# Editing a nanobody against a bacterial plasmid stabilization protein

A glutamate sits on a loop of the target, a bacterial plasmid stabilization system protein, offering both its charge and its backbone to the starting nanobody's third binding loop, CDR3. The structures and binding outcomes described here are all computed, not measured in a laboratory.

Target sequence: MVIYRTDDFLHDVEKLPTEAKRLLKKQEAIFIKSWLDPRLHVKKLKGFEGVYSIRITRRYRVLFYFRAKDAVFFAVGHRKEIYKRK

Starting nanobody: QVQLVESGGGLAKPGGSLRLSCVATGTILSKYITGWYRQAPGKDRELVAEIAPGDFAAYADSVKGRFTISRDDAKNAVYLQMSDLKSEDTAVYYCNIIQTEYSRGVLTSERYWGQGTRVTVSS

The two are predicted to dock like this:
Amino acid sequence: MVIYRTDDFLHDVEKLPTEAKRLLKKQEAIFIKSWLDPRLHVKKLKGFEGVYSIRITRRYRVLFYFRAKDAVFFAVGHRKEIYKRK
Amino acid sequence: QVQLVESGGGLAKPGGSLRLSCVATGTILSKYITGWYRQAPGKDRELVAEIAPGDFAAYADSVKGRFTISRDDAKNAVYLQMSDLKSEDTAVYYCNIIQTEYSRGVLTSERYWGQGTRVTVSS
Repeated sequence: MVIYRTDDFLHDVEKLPTEAKRLLKKQEAIFIKSWLDPRLHVKKLKGFEGVYSIRITRRYRVLFYFRAKDAVFFAVGHRKEIYKRK
Repeated sequence: QVQLVESGGGLAKPGGSLRLSCVATGTILSKYITGWYRQAPGKDRELVAEIAPGDFAAYADSVKGRFTISRDDAKNAVYLQMSDLKSEDTAVYYCNIIQTEYSRGVLTSERYWGQGTRVTVSS
């Protein structure tokens, strides 16, 4: 499975604390091998059909959906703010 | 226009098997999450099984170990192999696809349904 990162996602990454950026890389490596790995804490987003979240840290989440053989990462941010963008 | 056509429903005895098929036009099933929901009389539609790109499948607890979802990309079809059928599996089974896209800060999701195929499990 290939991760496609949108421009919005890349801009969000620039805003992350250094620790969260490092942990994002670790979670992405796990995701490529198996997106259902328990360490990712994948959840379906209530109210947003076909959208999932991944836990990066206690406070930070990635949002993604599937298209073809890709997972499209389109947002990353603080859990208190990221769901408001939907 | 997205169209989903289910087939393979019918009457089965407890312990029996059925295989449901869904063929899609106007979309490519392997690009999206596709799967099966069911609706029994007087109840809400519930998830039975779904398969994501990369062939990762998820199942409702009530059907784990008895049902198997699969996809044939060449035929643009998704299947539900049903085994060890029980009376509580009696329902109309619906094929579905979720088309989600993110573009220029806008997230859109559309779910499309087939017309359904009836499964009846009776002693």

Residues are numbered sequentially along each chain, without an antibody numbering scheme, and that glutamate is E49. Elsewhere, CDR1 and CDR2 cover a surface that includes target W35, Y52 and F66. Each round edits the template, meaning the best binder so far.

## Round 1: K31->Q, L107->G and S109->L

Following these edits, the complex shows impaired predicted binding. In the template, K31 shares a backbone hydrogen bond with target A68, L107 nestles against target F48, V51, F74 and K86, and S109 hydrogen-bonds to the backbone of target E49.

The variant cannot be placed reliably and is dropped. Glycine removes a hydrophobic side chain and leucine removes a hydroxyl, so either could contribute.

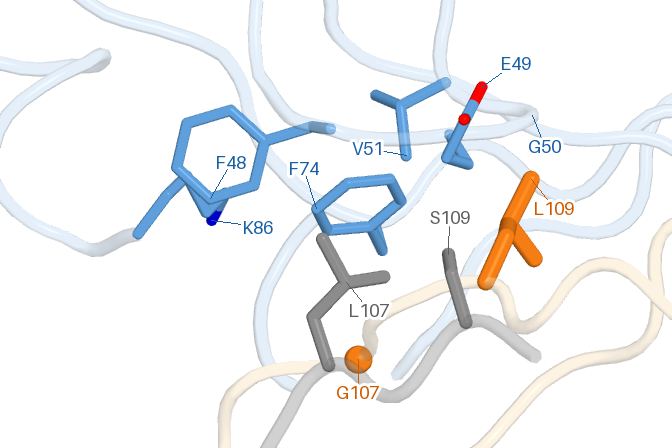
L107->G and S109->L are overlaid on the template's pose, with old side chains gray, new ones orange and target residues, including F48, E49, V51 and F74, blue. Only one of the repeated predictions is pictured each time, with dashes for its possible hydrogen bonds; the discussion ignores those that don't recur across predictions.

## Round 2: K31->L, P53->M and G54->E

Calculations indicate that these edits favor complex formation. L31 keeps the backbone bond to target A68 and now lies against R67. Where proline touched target F66 and A68, the longer, flexible M53 reaches M1, W35, F66 and K69. E54 forms a salt bridge with target K69, where glycine had no lasting contact.

Broader hydrophobic cover and the charge pair may both help. All three edits enter the template.

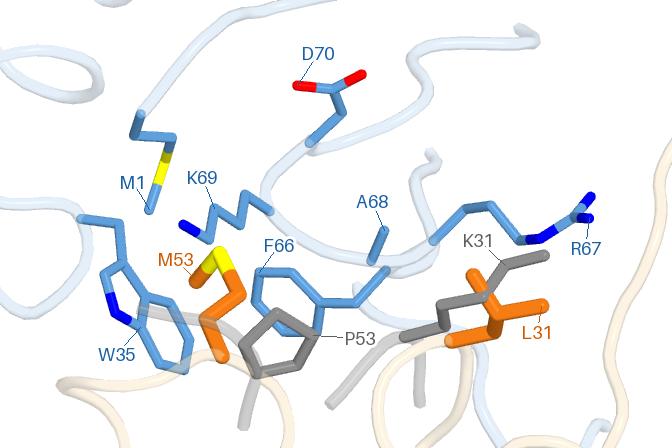
P53->M and K31->L appear with target M1, W35, F66, R67, A68 and K69.

## Round 3: E50->Q, L107->F and S109->Y

Under these edits, modelled binding is far worse. Glutamine lacks the charge behind E50's salt bridge to target K44. The other edits put bulky rings where L107 meets target F48, V51 and F74 and where S109 meets target E49. With no dependable structure for the variant, lost charge and crowding cannot be told apart. The template stands.

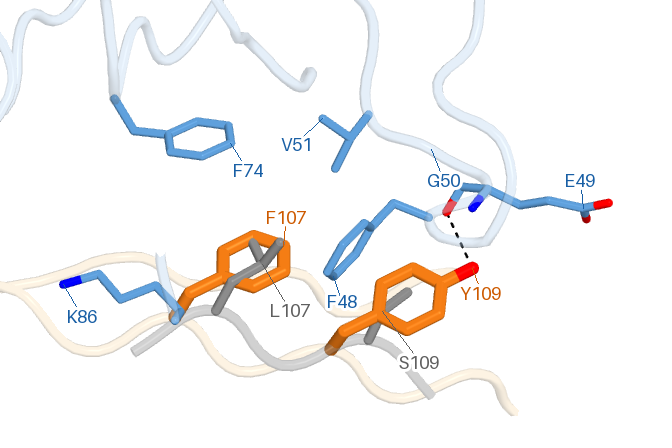
L107->F and S109->Y are shown beside target F48, E49, V51 and F74.

## Round 4: I98->L and R111->H

When these edits are introduced into the template, predicted binding improves greatly. I98 touched target E49 and G50, whereas L98 touches only E49. H111 replaces arginine's salt bridge to E49 with a hydrogen bond and close packing.

Farther away, binder M53 gains a hydrogen bond from its backbone to target W35, E54 settles against W35, and E50 against target K44. L31 loses its bond to target A68 and its contact with R67, and M53 leaves target M1. The benefit may come from this wider resettling, though neither edit is tested alone. Both are carried forward.

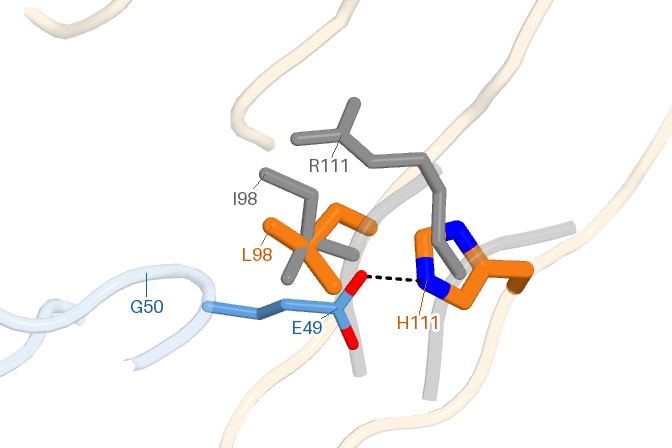
I98->L and R111->H appear with target E49 and G50.

## Round 5: I33->D, A52->V and L98->E

The model suggests that these edits leave affinity far lower than before. Template residues I33, A52 and L98 rest on target Y52, W35 and E49, respectively. The variant has no trustworthy placement, but its chemistry suggests a cause: D33 puts a charge against an aromatic ring, and E98 puts one acid beside another. Valine's extra bulk could also matter. None is kept.

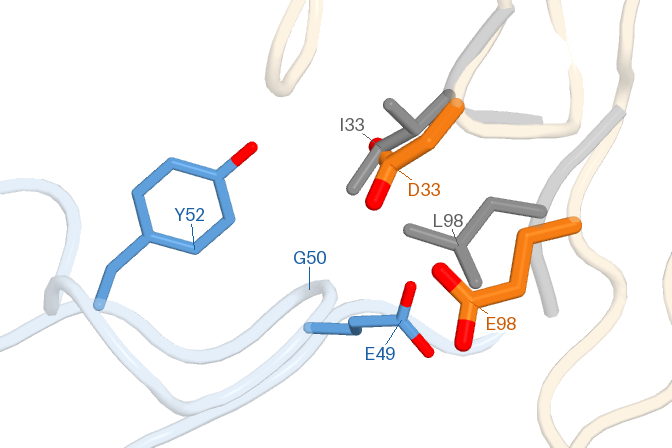
I33->D and L98->E are overlaid on the template's pose near target E49, G50 and Y52.

## Round 6: A58->N

Following A58->N, the complex shows essentially unchanged predicted binding. Alanine only grazes target K44, while asparagine makes fuller contact, but the bond from binder M53's backbone to target W35 disappears. The changes may offset each other, and the template keeps alanine.

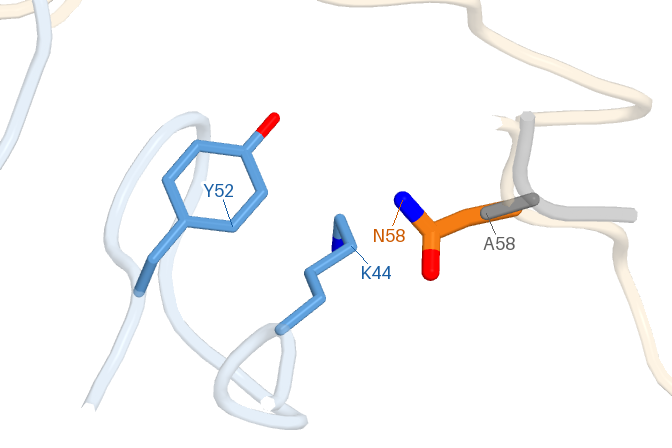
A58->N is shown with target K44 and Y52.

## Round 7: R104->G and E110->Y

Calculations indicate that this pair favors complex formation. Neither CDR3 position holds a steady contact with the target, before or after. Nearby, binder S109 gains a hydrogen bond to target E49, and E101 loses contact with target Y65. The contacts do not readily explain the gain, which might reflect a change in the loop's preferred shape. Both edits join the template.

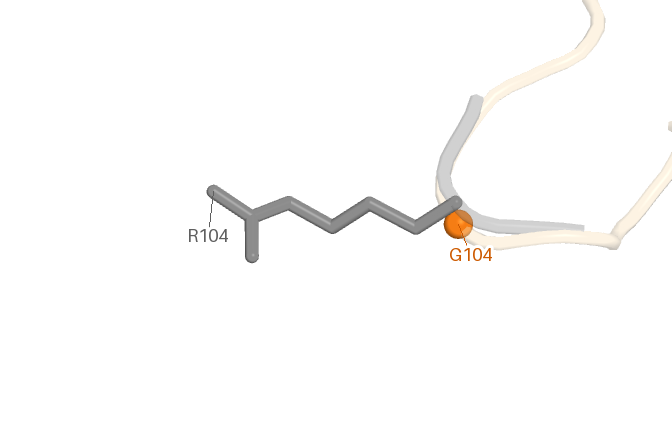
R104->G is shown with no target residue close enough to draw.

## Round 8: F56->A and S109->D

Under these edits, binding is predicted to be much worse. In CDR2, F56 spreads its ring across target W35, L36 and Y52, a span too wide for alanine. Aspartate at 109 turns a hydrogen-bond partner of target E49 into a like charge. Either could explain why the variant finds no convincing fit, and both are discarded.

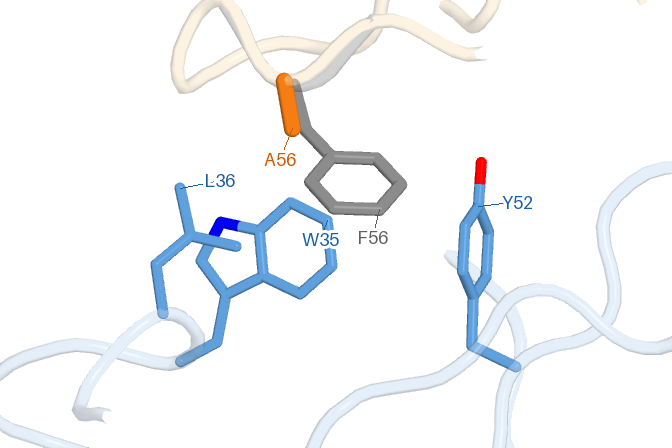
F56->A is overlaid on the template's pose beside target W35, L36 and Y52.

## Round 9: A52->F

When A52->F is introduced into the template, modelled binding weakens. The ring keeps alanine's contact with target W35 and adds F66, while binder Q99 gains a hydrogen bond to the F66 backbone.

However, its CDR2 neighbours give up ground: E50 stops packing against target K44, and M53 and E54 lose hydrogen bonds to target W35 and S34, respectively. The larger side chain seems to gain contact by displacing its own loop. Alanine stays.

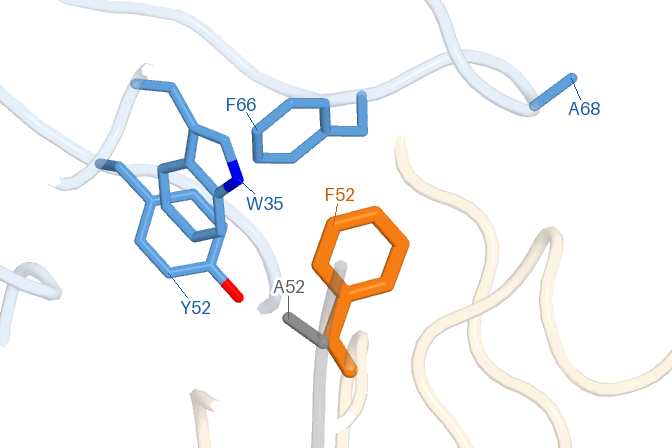
A52->F appears among target W35, Y52, F66 and A68.

## Round 10: L98->F and L107->G

The model suggests that this pair leaves affinity much lower, with no reliable bound arrangement. Phenylalanine may crowd target E49 where L98 fitted, while glycine strips away L107's cover of target F48, V51 and F74. Every variant replacing L107 has fared worse, although always with other edits present. The template is unchanged.

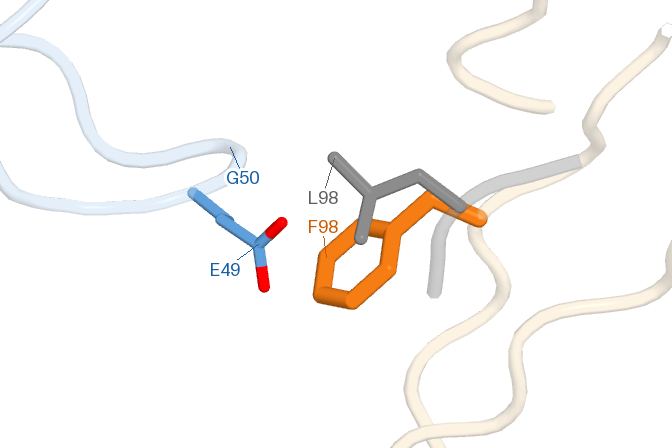
L98->F is overlaid on the template's pose near target E49 and G50.

## Round 11: T100->G

Following T100->G, the complex shows severely impaired predicted binding. Threonine hydrogen-bonds to the backbone of target E49 and leans on Y65, whereas glycine merely brushes Y65 and F66. Binder L107 also slips from target F48 and V51 toward Y65. With its hydroxyl and short branched shape, threonine probably both grips the target and steadies CDR3. It is retained.

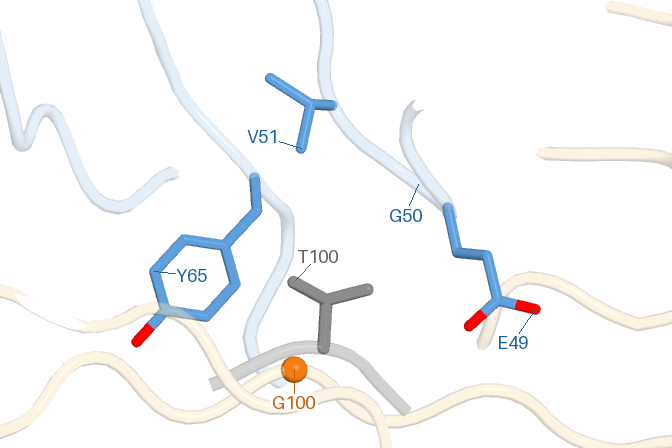
T100->G is shown with target E49, G50, V51 and Y65.

## Round 12: Y102->H

Calculations indicate that Y102->H disfavors complex formation. This CDR3 tyrosine lies against target T6, D8, Y65 and F74 and hydrogen-bonds to D8, on a helix. Histidine preserves the backbone bond to Y65 and the packing with Y65 and F74, but loses T6 and D8, apparently being too short to reach them. A new contact between binder T100 and target G50 does not compensate, and tyrosine stays.

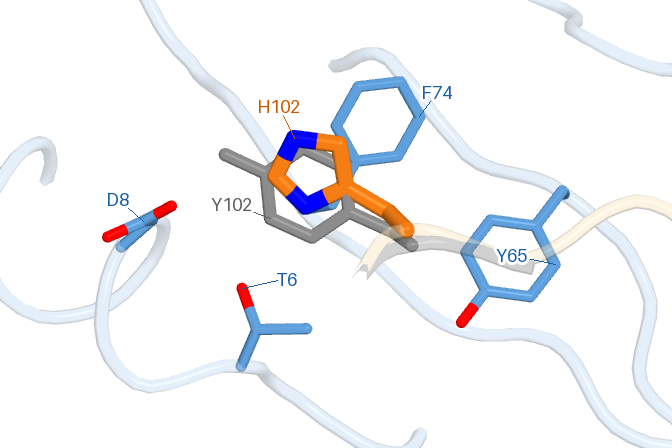
Y102->H appears with target T6, D8, Y65 and F74.

## Round 13: I33->T, Y110->E and H111->R

Under these edits, computed binding is far worse. The smaller, more polar T33 loses isoleucine's contact with target Y52, position 110 remains off the interface, and R111 trades histidine's hydrogen bond for a salt bridge with target E49. Contacts also shift around binder L31 and M53, and E50 loses its packing against target K44.

Two edits reverse earlier accepted ones, so the loss cannot be pinned on T33. Restoring a salt bridge does not rescue the combination, and the template stands.

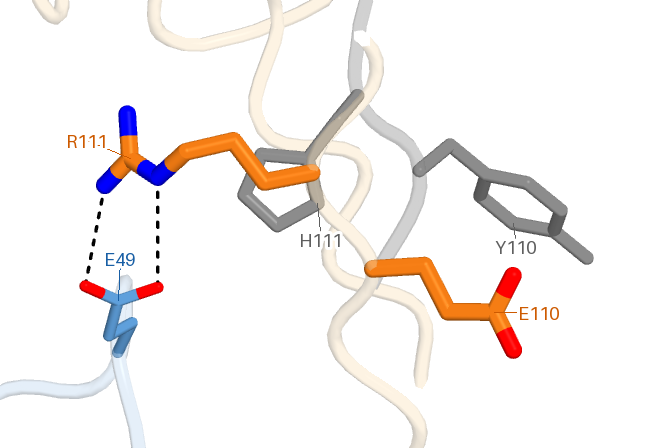
H111->R and Y110->E are shown with target E49.

## Round 14: S109->Y

When S109->Y is introduced into the template, predicted binding improves. Serine engaged only target E49. Tyrosine still lies against E49, hydrogen-bonds to its backbone and extends to F48, while binder Q99 gains a bond to the backbone of target F66.

Contact between aromatic rings plausibly helps, and the edit is kept. It also appeared in round 3, which suggests that its companions or the earlier template caused that loss.

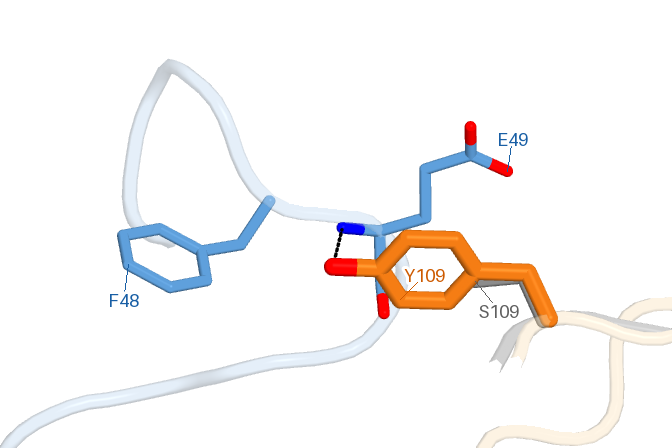
S109->Y appears beside target F48 and E49.

## Round 15: L31->M and Y109->H

The model suggests that these edits leave affinity far lower than before. M31 scarcely reaches target A68, on which leucine rested. H109 keeps tyrosine's interactions with target E49 but loses F48, and binder Q99's bond to target F66 goes too. Undoing the previous round's gains is a likely cause, though methionine may share the blame. Neither edit is kept.

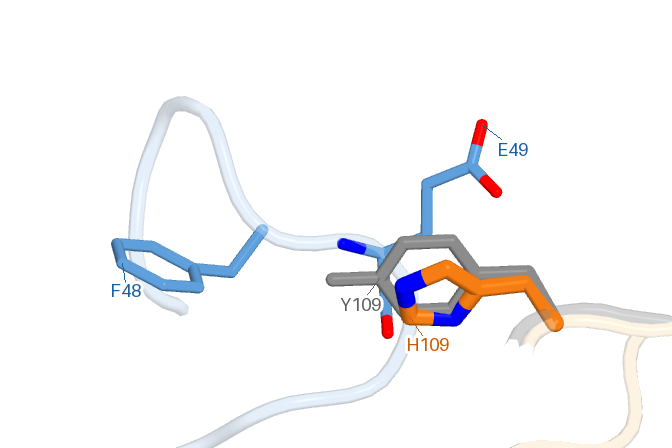
Y109->H appears beside target F48 and E49.

## Round 16: Y102->T

Following Y102->T, the complex shows sharply impaired predicted binding and no longer has a well-defined geometry. Threonine offers a hydroxyl, but presumably cannot reach target D8 or cover Y65 and F74 as tyrosine does. Histidine's milder loss in round 12 suggests that the ring matters as well as the reach. The template keeps tyrosine.

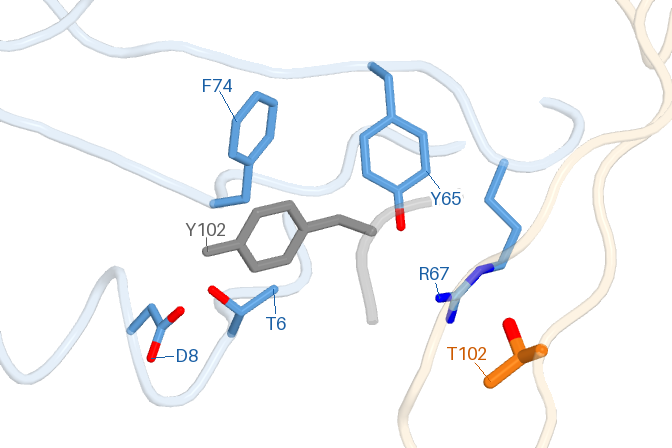
Y102->T is overlaid on the template's pose near target T6, D8, Y65, R67 and F74.

## The final design

The best design carries K31->L, P53->M, G54->E, I98->L, R104->G, S109->Y, E110->Y and R111->H. It is predicted to bind far better than the starting nanobody, and its interface is modelled with confidence.

Final sequence: QVQLVESGGGLAKPGGSLRLSCVATGTILSLYITGWYRQAPGKDRELVAEIAMEDFAAYADSVKGRFTISRDDAKNAVYLQMSDLKSEDTAVYYCNILQTEYSGGVLTYYHYWGQGTRVTVSS

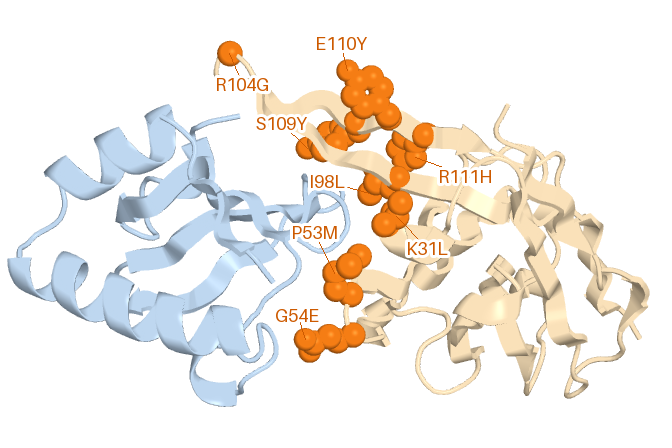
The whole final complex shows the target in pale blue and the binder in pale orange, with side chains that differ from the start as orange spheres.

## What this target wants from a binder

The clearest preferences come from single edits in CDR3. The predictions favor threonine at 100 between target E49 and Y65, tyrosine at 102 spanning D8, Y65 and F74, and tyrosine at 109 against F48 and E49. Each combines packing with a hydrogen bond. Grouped edits point more tentatively to leucine at 107 on target F48, V51 and F74, to L98 and H111 beside target E49, and to G104 with Y110 away from the interface.

Across CDR1 and CDR2, the predictions favor hydrophobic I33, M53 and F56 over the target's W35, L36, Y52 and F66 surface, leucine at 31 against target A68, and an acid at 50 facing target K44. These also rest on grouped edits, while a single edit supports small alanine over phenylalanine at 52.

The predictions argue against new acids near target E49, polar replacements for the hydrophobic contacts, a bulky ring at 52, and shorter side chains at 100 or 102.